# An antibody Fv against the VapC9 PIN-like protein

The target is an archaeal VapC9 PIN-like domain-containing protein. The site considered here spans a strand, the acidic loop that follows it, and neighbouring helices with both charged and nonpolar side chains. The binder is an antibody Fv, examined as a ranked series of variants. All complexes are modelled, and all binding outcomes are predicted from them rather than measured.

Target sequence: MSCKIMLDTNFLVAPFQLSIDLFEEIDRLYPVNKVYTLEDAVQEAKSIEEGRYKALIEKLIETQDIKVLETEKETDSSRKVEKEEEVDDLLVNICDEFIIATNDRQLKERLVKQGAEVLFIRSGDHLEAINRNEL

Starting design: VH: QVQLVQSGAEVKKPGASVKVSCKASGYISTNSRINWVRQAPRQGLEWMGMIYLSNGGARYAQKFKDRVTMTRDTSTSTVYMELSSLRSEDTAVYYCARNNLEPYGQRFYYWGQGTLVTVSS VL: DIVMTQTPLSLSVTPGQPASISCRSSESLVFYNGNNHLYWYLHKPGQPPQLLIYLGSNRVSGVPDRFSGSGSGTDFTLKISRVEAEDVGVYYCMQGLIFPDTFGGGTKVEIK

Predicted complex (target, then binder):
């Protein structure tokens, strides 16, 4: 059974900001994997540095076969801050089904307290896992 | 009240390009997405891609990614779908569609009237 | 891409009799909150498609209560309790969970 890995916003831009080969590292830790992200995370990542990564993110999704999930959210009348909290809450709610890839300290602490498997970038160049269940 | 009005029918030769417009009127949200769906004669519905009005970000179905470009003009609340290297199998009615804002979850509730594109030699 | 399979391809129905259309997805459409990202559309000739059912079982306002959607996960059904002449057209299911959005092949409903 493949491991399902959910990438947060910053993991979508990490291949372009850091020297990490993110997908080789995922394959190293989880040889049978499927990679997912949220549409809201994609849109947030595309706005980083005034859209610097827009085309690169779309290419990454295509070439790495990243599956993009529709985010079940209210209308765009929601304030941006409330929207970001909703994404973190969603990630916590799905952490039984997905390995959550994030370096956000507060989100990581929430996930680890629940015993969730968390994947993070160490030293800007490799991945480590917390609570890894594969032996 | 949301309305989507599309440009008129077009006849094209193989190898040409077509650019269909979809003008949104009524309430336009900053996160509005406009989808493009087509139907070839005696075929089913086929999603082609979408574009966000706010930032022009687009997502294309893999089948069309090398031939389709979606753009927007925020000053006129208009989106465009351009399909290049036309083939006879691209003969279809092309629709723009948008989600309802309330109630939550109504995908492709608003539809344009459709634009017939005929590709023939 | 998620493959959506509709059966039957066509139905001929005596007016007033029930109709049932099946839609199966290659992957589960249920999200963590219990919502099934499954939609039903009616496409009549000369008109754009019309959304009938959203999120598996919710009827759009103004759609007659003879239409009902049911199912979960990978198996979904649209039922018309009493088919009327105005119900003629092609019915499509669609999944909206994992991009790209994908439609079923359609089910043509006709009156005998």
């Amino acid at each position: 059974m493949s491991c399902k890995i959910m990438l947060d916003t910053n993991f979508l831009v990490a291949p372009f900001q850091l020297s990490i080969d993110l997908f080789e590292e995922i394959d190293r830790l989880y040889p049978v994997n499927k990679v997912y992200t949220l549409e809201d995370a994609v849109q947030e990542a595309k706005s980083i540095e005034e859209g610097r990564y827009k085309a690169l993110i779309e290419k990454l999704i295509e070439t790495q076969d990243i599956k993009v999930l529709e985010t079940e959210k209210e209308t765009d009348s929601s304030r941006k801050v409330e929207k970001e909290e909703e994404v973190d809450d969603l990630l916590v709610n799905i952490c039984d089904e997905f390995i959550i890839a994030t370096n956000d300290r507060q989100l990581k602490e929430r996930l680890v307290k629940q015993g969730a498997e968390v994947l993070f970038i160490r030293s800007g160049d490799h991945l480590e896992a917390i609570n890894r269940n594969e032996l | 009240q949301v309305q989507l009005v599309q440009s008129g029918a077009e006849v094209k030769k193989p190898g040409a390009s077509v650019k269909v417009s979809c003008k949104a009127s009524g309430y336009i949200s900053t996160n509005s997405r406009i989808n493009w769906v087509r139907q070839a004669p005696r075929q089913g519905l086929e999603w082609m891609g979408m574009i966000y009005l706010s930032n022009g970000g687009a997502r294309y179905a893999q089948k069309f990614k090398d031939r389709v470009t979606m753009t927007r003009d925020t000053s006129t609340s208009t989106v465009y779908m351009e399909l290049s290297s036309l083939r006879s199998e691209d003969t279809a009615v092309y629709y723009c569609a948008r989600n309802n804002l309330e109630p939550y979850g109504q995908r492709f509730y608003y539809w344009g009237q459709g634009t017939l594109v005929t590709v023939s030699s | 891409d998620i493959v959506m399979t509709q059966t039957p391809l066509s139905l001929s129905v005596t007016p007033g009799q029930p109709a049932s259309i099946s839609c199966r997805s290659s992957e589960s459409l249920v999200f963590y909150n219990g919502n099934n990202h499954l939609y039903w559309y009616l496409h009549k000739p000369g008109q754009p498609p019309q959304l009938l059912i959203y999120l598996g079982s919710n009827r759009v306002s103004g759609v007659p209560d003879r239409f009902s959607g049911s199912g979960s996960g990978t198996d979904f059904t649209l039922k018309i309790s009493r088919v009327e002449a105005e119900d003629v057209g092609v019915y499509y299911c669609m999944q909206g969970l994992i991009f790209p959005d994908t439609f079923g092949g359609g089910t043509k409903v006709e009156i005998k």

Heavy- and light-chain residues carry the prefixes H: and L:, while target residues have none. Numbering is sequential along each chain and follows no antibody scheme. Each trial is made from, and compared with, the best design so far, called the reference.

In the starting complex, CDR-L3 lies along the target strand, with backbone hydrogen bonds from L:F99 to V68 and from L:L97 to E70. H:R33 and H:R107 form salt bridges with E70. CDR-H2 faces E39, Q43 and E58, while CDR-L1 reaches the helix bearing L90, N93 and I94.

## The light-chain loops and CDR-H3

Trial 1 makes the CDR-L3 substitution L:I98W, and computed binding goes down. The isoleucine rests against L69 on the target strand, whereas the tryptophan variant cannot be placed reliably. A bulky indole may not fit where the two backbones run so close together.

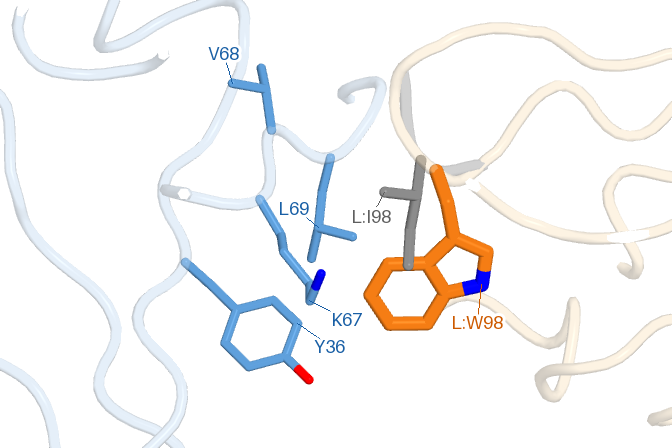
L:I98W is laid onto the earlier design's pose beside Y36, K67, V68 and L69, with the old side chain gray, the new one orange and target residues blue. Throughout, dashed lines are the polar contacts of just the one model drawn; the description keeps to bonds found in a majority of the models.

In trial 2, H:E102M in CDR-H3 gives weaker predicted binding. The glutamate has no persistent contact with the target, and the methionine variant has no dependable binding geometry. Removing a negative charge near an acidic loop might seem helpful, and the contacts do not explain why it is not.

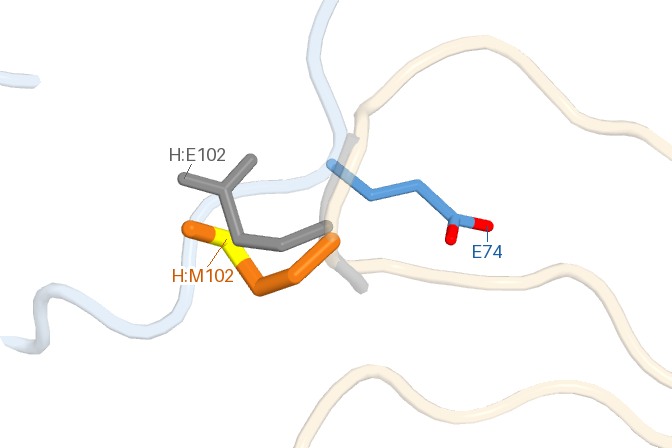
H:E102M is shown with target residue E74.

Trial 3 introduces L:Y32F in CDR-L1, and the variant is predicted to bind more tightly. Tyrosine lies against L90, N93 and I94. Phenylalanine, lacking the hydroxyl, keeps only the contact with I94, while elsewhere H:N99 gains a hydrogen bond to E74. A nonpolar ring suits an isoleucine partner, but the benefit could also come from the distant adjustment. This variant becomes the reference.

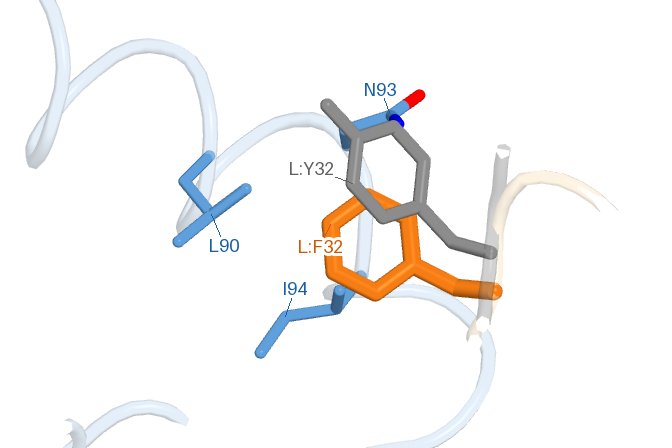
L:Y32F is shown beside target residues L90, N93 and I94.

With L:F32H in trial 4, predicted affinity is much lower. The phenyl ring that leans on I94 gives way to a smaller, more polar imidazole, and the complex no longer takes a well-defined form. This helical patch probably prefers the larger carbon ring shared by phenylalanine and tyrosine. The reference keeps L:F32.

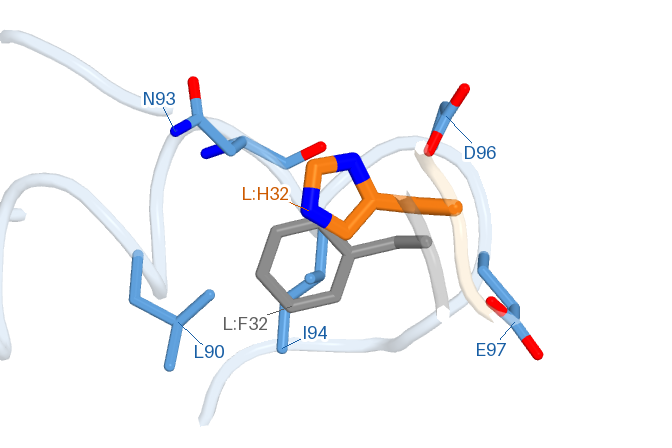
L:F32H appears with target residues L90, N93, I94, D96 and E97.

## Around the acidic loop

Trial 5 places L:G96R in CDR-L3, and the modelled interface deteriorates. Glycine only grazes E70, while arginine presses against it and forms salt bridges with E39 and E70. The like-charge approach of L:D101 to E70 also disappears, but L:F99 loses its packing against V68. Making room for arginine may disturb the fit along the strand by more than the new charge pairs repay.

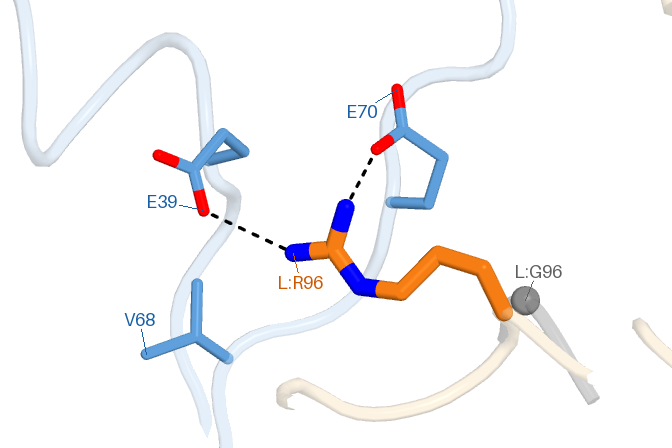
L:G96R is shown among target residues E39, V68 and E70.

Trial 6 combines H:S32G + L:D101L, and computed binding goes down sharply. In the reference, H:S32 in CDR-H1 makes marginal contact with E74, and L:D101 in CDR-L3 sits near the similarly charged E70. Leucine would remove that repulsion, yet no reliable complex emerges. Glycine may loosen its loop, or leucine may be ill suited to such polar surroundings. The trial cannot separate these possibilities.

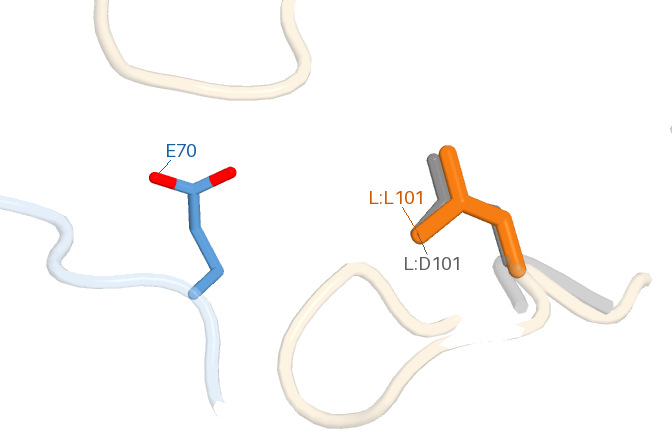
L:D101L, one substitution of the pair, is shown with target residue E70.

The pair H:Y52S + H:L101H, in trial 7, is predicted to bind far more weakly. H:Y52 in CDR-H2 hydrogen-bonds to E39 and lies against Q43, while H:L101 in CDR-H3 rests on E74. The variant's position on the target is uncertain. Serine is probably too short to replace the tyrosine's contacts, and histidine alters both shape and polarity beside the loop, so either could be responsible.

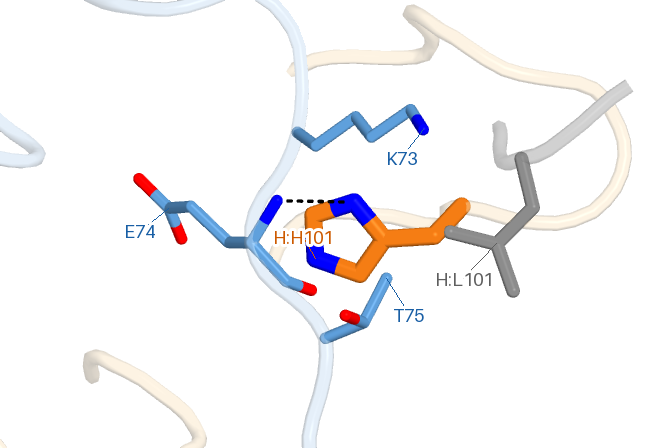
H:L101H is shown alongside target residues K73, E74 and T75.

Trial 8 tests L:N35E + L:L97P, and predicted binding is much weaker. L:N35 in CDR-L1 touches and hydrogen-bonds to E72, so a glutamate here would put acid beside acid. L:L97 contacts L69 and pairs its backbone with that of E70, an arrangement that proline, with its constrained ring and no amide hydrogen, could disrupt. Both explanations are inferences, since the variant yields no trustworthy pose. The reference remains the trial 3 design.

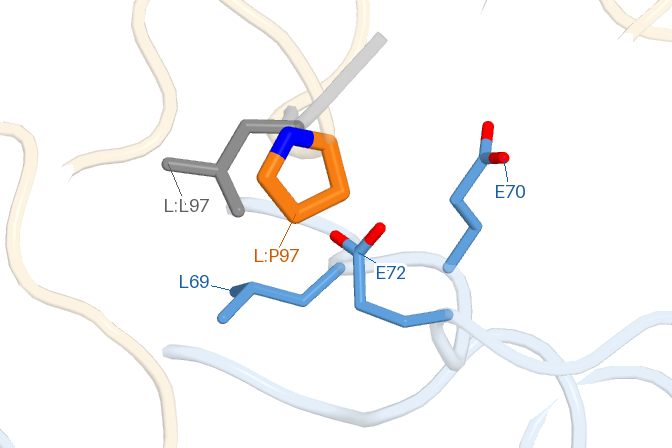
L:L97P appears beside target residues L69, E70 and E72.

## The heavy-chain loops

In trial 9, H:G57L in CDR-H2 leaves predicted affinity about the same. Glycine scarcely reaches Q43, whereas leucine lies against K46 and K54. Elsewhere, H:Q62 gains packing with E62, H:Y104 a hydrogen bond to E72, and L:F32 a contact with M6, while L:F31 leaves L90. Leucine can cover the lysines' hydrocarbon stems but offers nothing to their charged tips, which may limit its value. It is not carried forward.

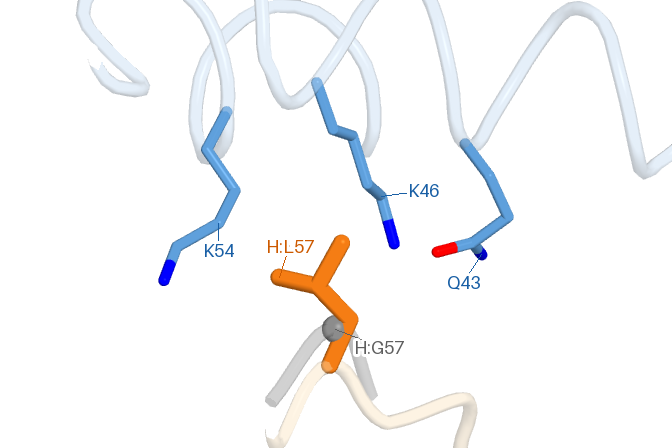
H:G57L is shown with target residues Q43, K46 and K54.

Trial 10 makes H:Y104R in CDR-H3, and predicted affinity is lower. The tyrosine rests on E72. Arginine instead lies against K73 and forms no salt bridge with the surrounding glutamates. A positive charge appears to be of little use here when it finds no acidic partner and displaces an aromatic contact.

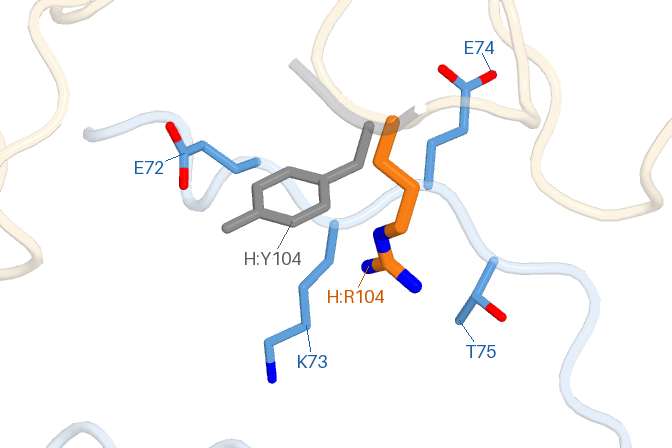
H:Y104R is shown along target residues E72, K73, E74 and T75.

With H:G57N in trial 11, computed binding goes up markedly. In place of glycine's faint contact with Q43, asparagine hydrogen-bonds to Q43 and K54 and packs against K46 and K54. H:Q62 also gains packing with E62, and L:D101 no longer crowds E70. Leucine reaches the same lysines without a net benefit, so the amide's hydrogen bonds are the likeliest source of the difference. The new reference carries H:G57N and L:Y32F.

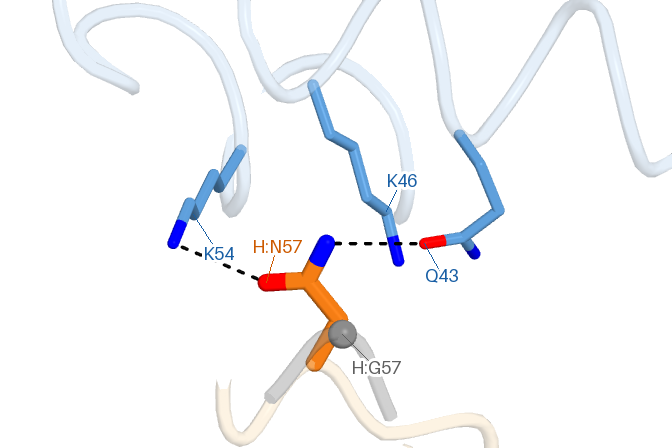
H:G57N is shown with target residues Q43, K46 and K54.

Trial 12 puts H:N99I into CDR-H3, and computed binding holds roughly steady. The asparagine's hydrogen bond to E74 is lost, and isoleucine only brushes E72. The salt bridge from H:R33 to E74 also goes, as do the contacts of L:F31 and L:N33 with E72. These particular links to the loop seem dispensable. The reference is unchanged.

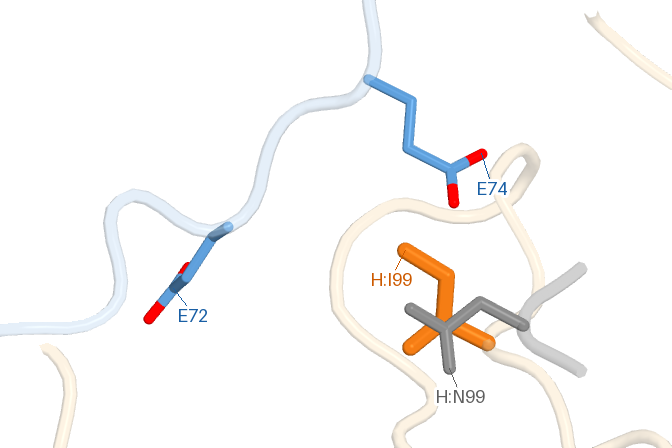
H:N99I appears with target residues E72 and E74.

Trial 13, H:T30E in CDR-H1, makes little difference to predicted binding. Threonine makes glancing contact with D76, while glutamate rests against S78. H:S29 gains a hydrogen bond to D76, but H:R33 and H:N99 lose their links to E74, and H:Q62 its packing with E62. Gains and losses may offset one another, and the substitution is not kept.

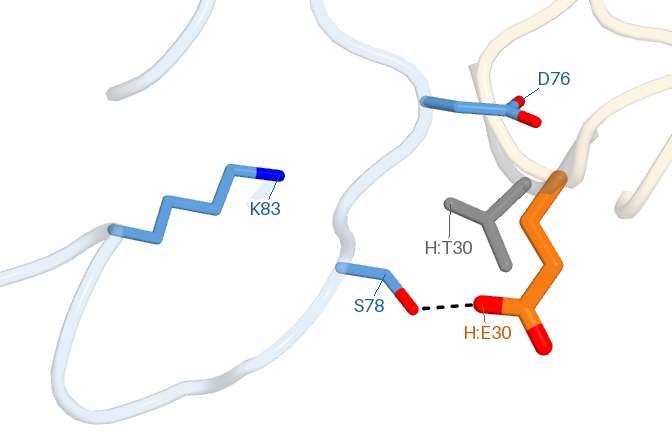
H:T30E is shown near target residues D76, S78 and K83.

## The helices flanking the strand

Trial 14 joins H:R59N + L:F31N, and the modelled interface deteriorates severely. H:R59 in CDR-H2 forms salt bridges with E39 and E58, despite lying near the positive K46. Asparagine trades these for a hydrogen bond to K46. In CDR-L1, L:F31 rests on E72 and L90, whereas its replacement makes no lasting contact.

The Fv also shifts on the target. H:Y104 gains contact with E74, but H:N31 loses its hydrogen bond to the T75 backbone, H:R33 its salt bridge to E74, and H:N57 its packing with K54. Removing a charged anchor and an aromatic one together plausibly explains the result, though their shares are unknown.

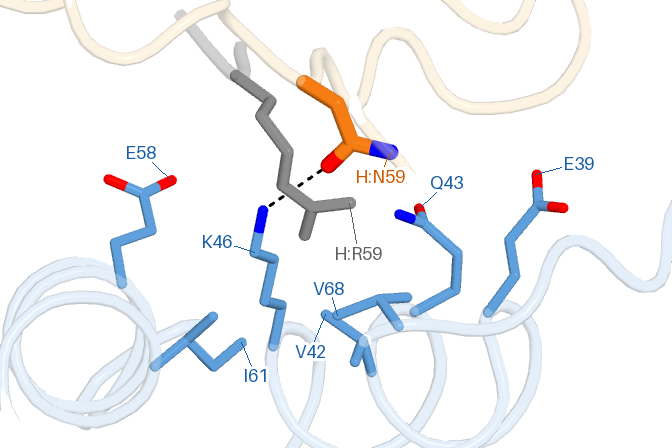
H:R59N is shown amid target residues E39, V42, Q43, K46, E58, I61 and V68.

In trial 15, L:F31Y leaves predicted affinity essentially level. The ring still lies against E72 and now hydrogen-bonds to its backbone, but no longer contacts L90. H:N31 loses its bond to T75, and H:R33 and H:N99 their links to E74. Either aromatic residue appears acceptable, and the reference retains phenylalanine.

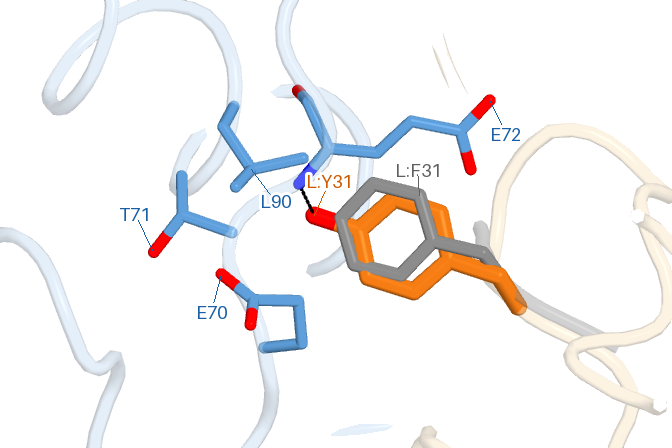
L:F31Y is shown beside target residues E70, T71, E72 and L90.

Trial 16 combines L:F32Y + L:N33R in CDR-L1, and predicted binding is stronger. The restored tyrosine contacts L90 and N93, where phenylalanine in the reference contacts L90 and I94. Arginine gives up the asparagine's hydrogen bond to E72 and only skims N93. Elsewhere, H:R107 gains a salt bridge with E72 and L:F31 settles against L38 and I94, while H:R33 loses E74 and H:N57 its packing with the lysines.

Since trial 3 favors phenylalanine over tyrosine, it is tempting to credit the arginine, perhaps through a repositioned loop or attraction to the acidic surface. However, the background differs and L:N33R is never tested alone, so the gain belongs to the pair. Both substitutions are carried forward.

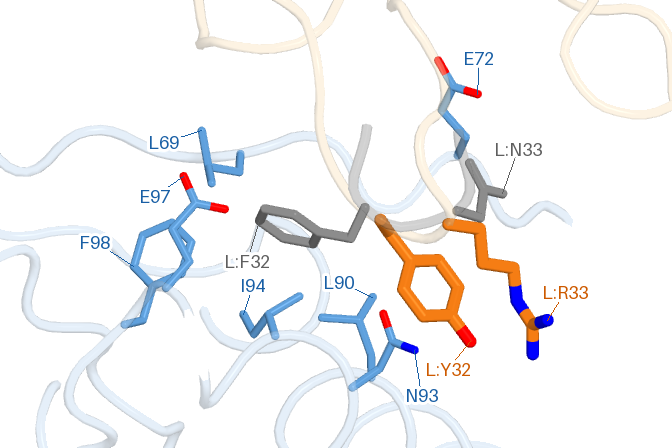
L:F32Y + L:N33R is shown with target residues L69, E72, L90, N93, I94, E97 and F98.

## The interface as a whole

The trial 16 design is the best of the series. Its interface is modelled with confidence, and it is predicted to bind far more tightly than the starting design. With L:Y32 restored, it differs from the start only by H:G57N and L:N33R.

Final design: VH: QVQLVQSGAEVKKPGASVKVSCKASGYISTNSRINWVRQAPRQGLEWMGMIYLSNGNARYAQKFKDRVTMTRDTSTSTVYMELSSLRSEDTAVYYCARNNLEPYGQRFYYWGQGTLVTVSS VL: DIVMTQTPLSLSVTPGQPASISCRSSESLVFYRGNNHLYWYLHKPGQPPQLLIYLGSNRVSGVPDRFSGSGSGTDFTLKISRVEAEDVGVYYCMQGLIFPDTFGGGTKVEIK

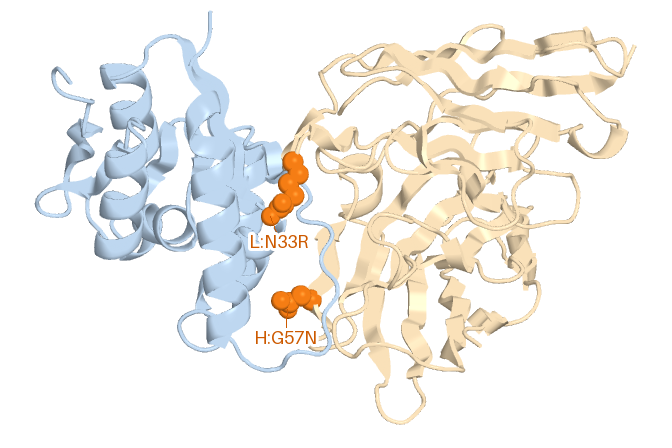
The whole final complex is shown with the target pale blue, the binder pale orange and the side chains that differ from the start as orange spheres.

Along the strand, the predictions favor a closely fitted CDR-L3, with the backbones of L:L97 and L:F99 bonded to E70 and V68, and L:I98 resting on L69. Beside it, they favor phenylalanine or tyrosine at L:31 and L:32 to cover the patch around L90 and I94, with L:Y32 and L:R33 together in the best combination.

On the CDR-H2 side, they favor polar groups that reach specific partners: an amide at H:57 for Q43 and K54, tyrosine at H:52 for E39, and arginine at H:59 for E39 and E58. The evidence is clearest for H:57, since the other two are changed only in pairs. The acidic loop is met by H:R33, H:R98 and H:R107, with H:L101 and H:Y104 lying against it, while H:30 and H:99 tolerate the substitutions tried.

The predictions disfavor added bulk at L:96 and L:98, histidine at L:32, methionine at H:102 and arginine at H:104. With less certainty, they also argue against proline in the paired backbone and an acid facing E72. Charge matching alone is not enough on this surface: the favored binder adds well-placed hydrogen bonds while preserving the strand pairing and aromatic packing.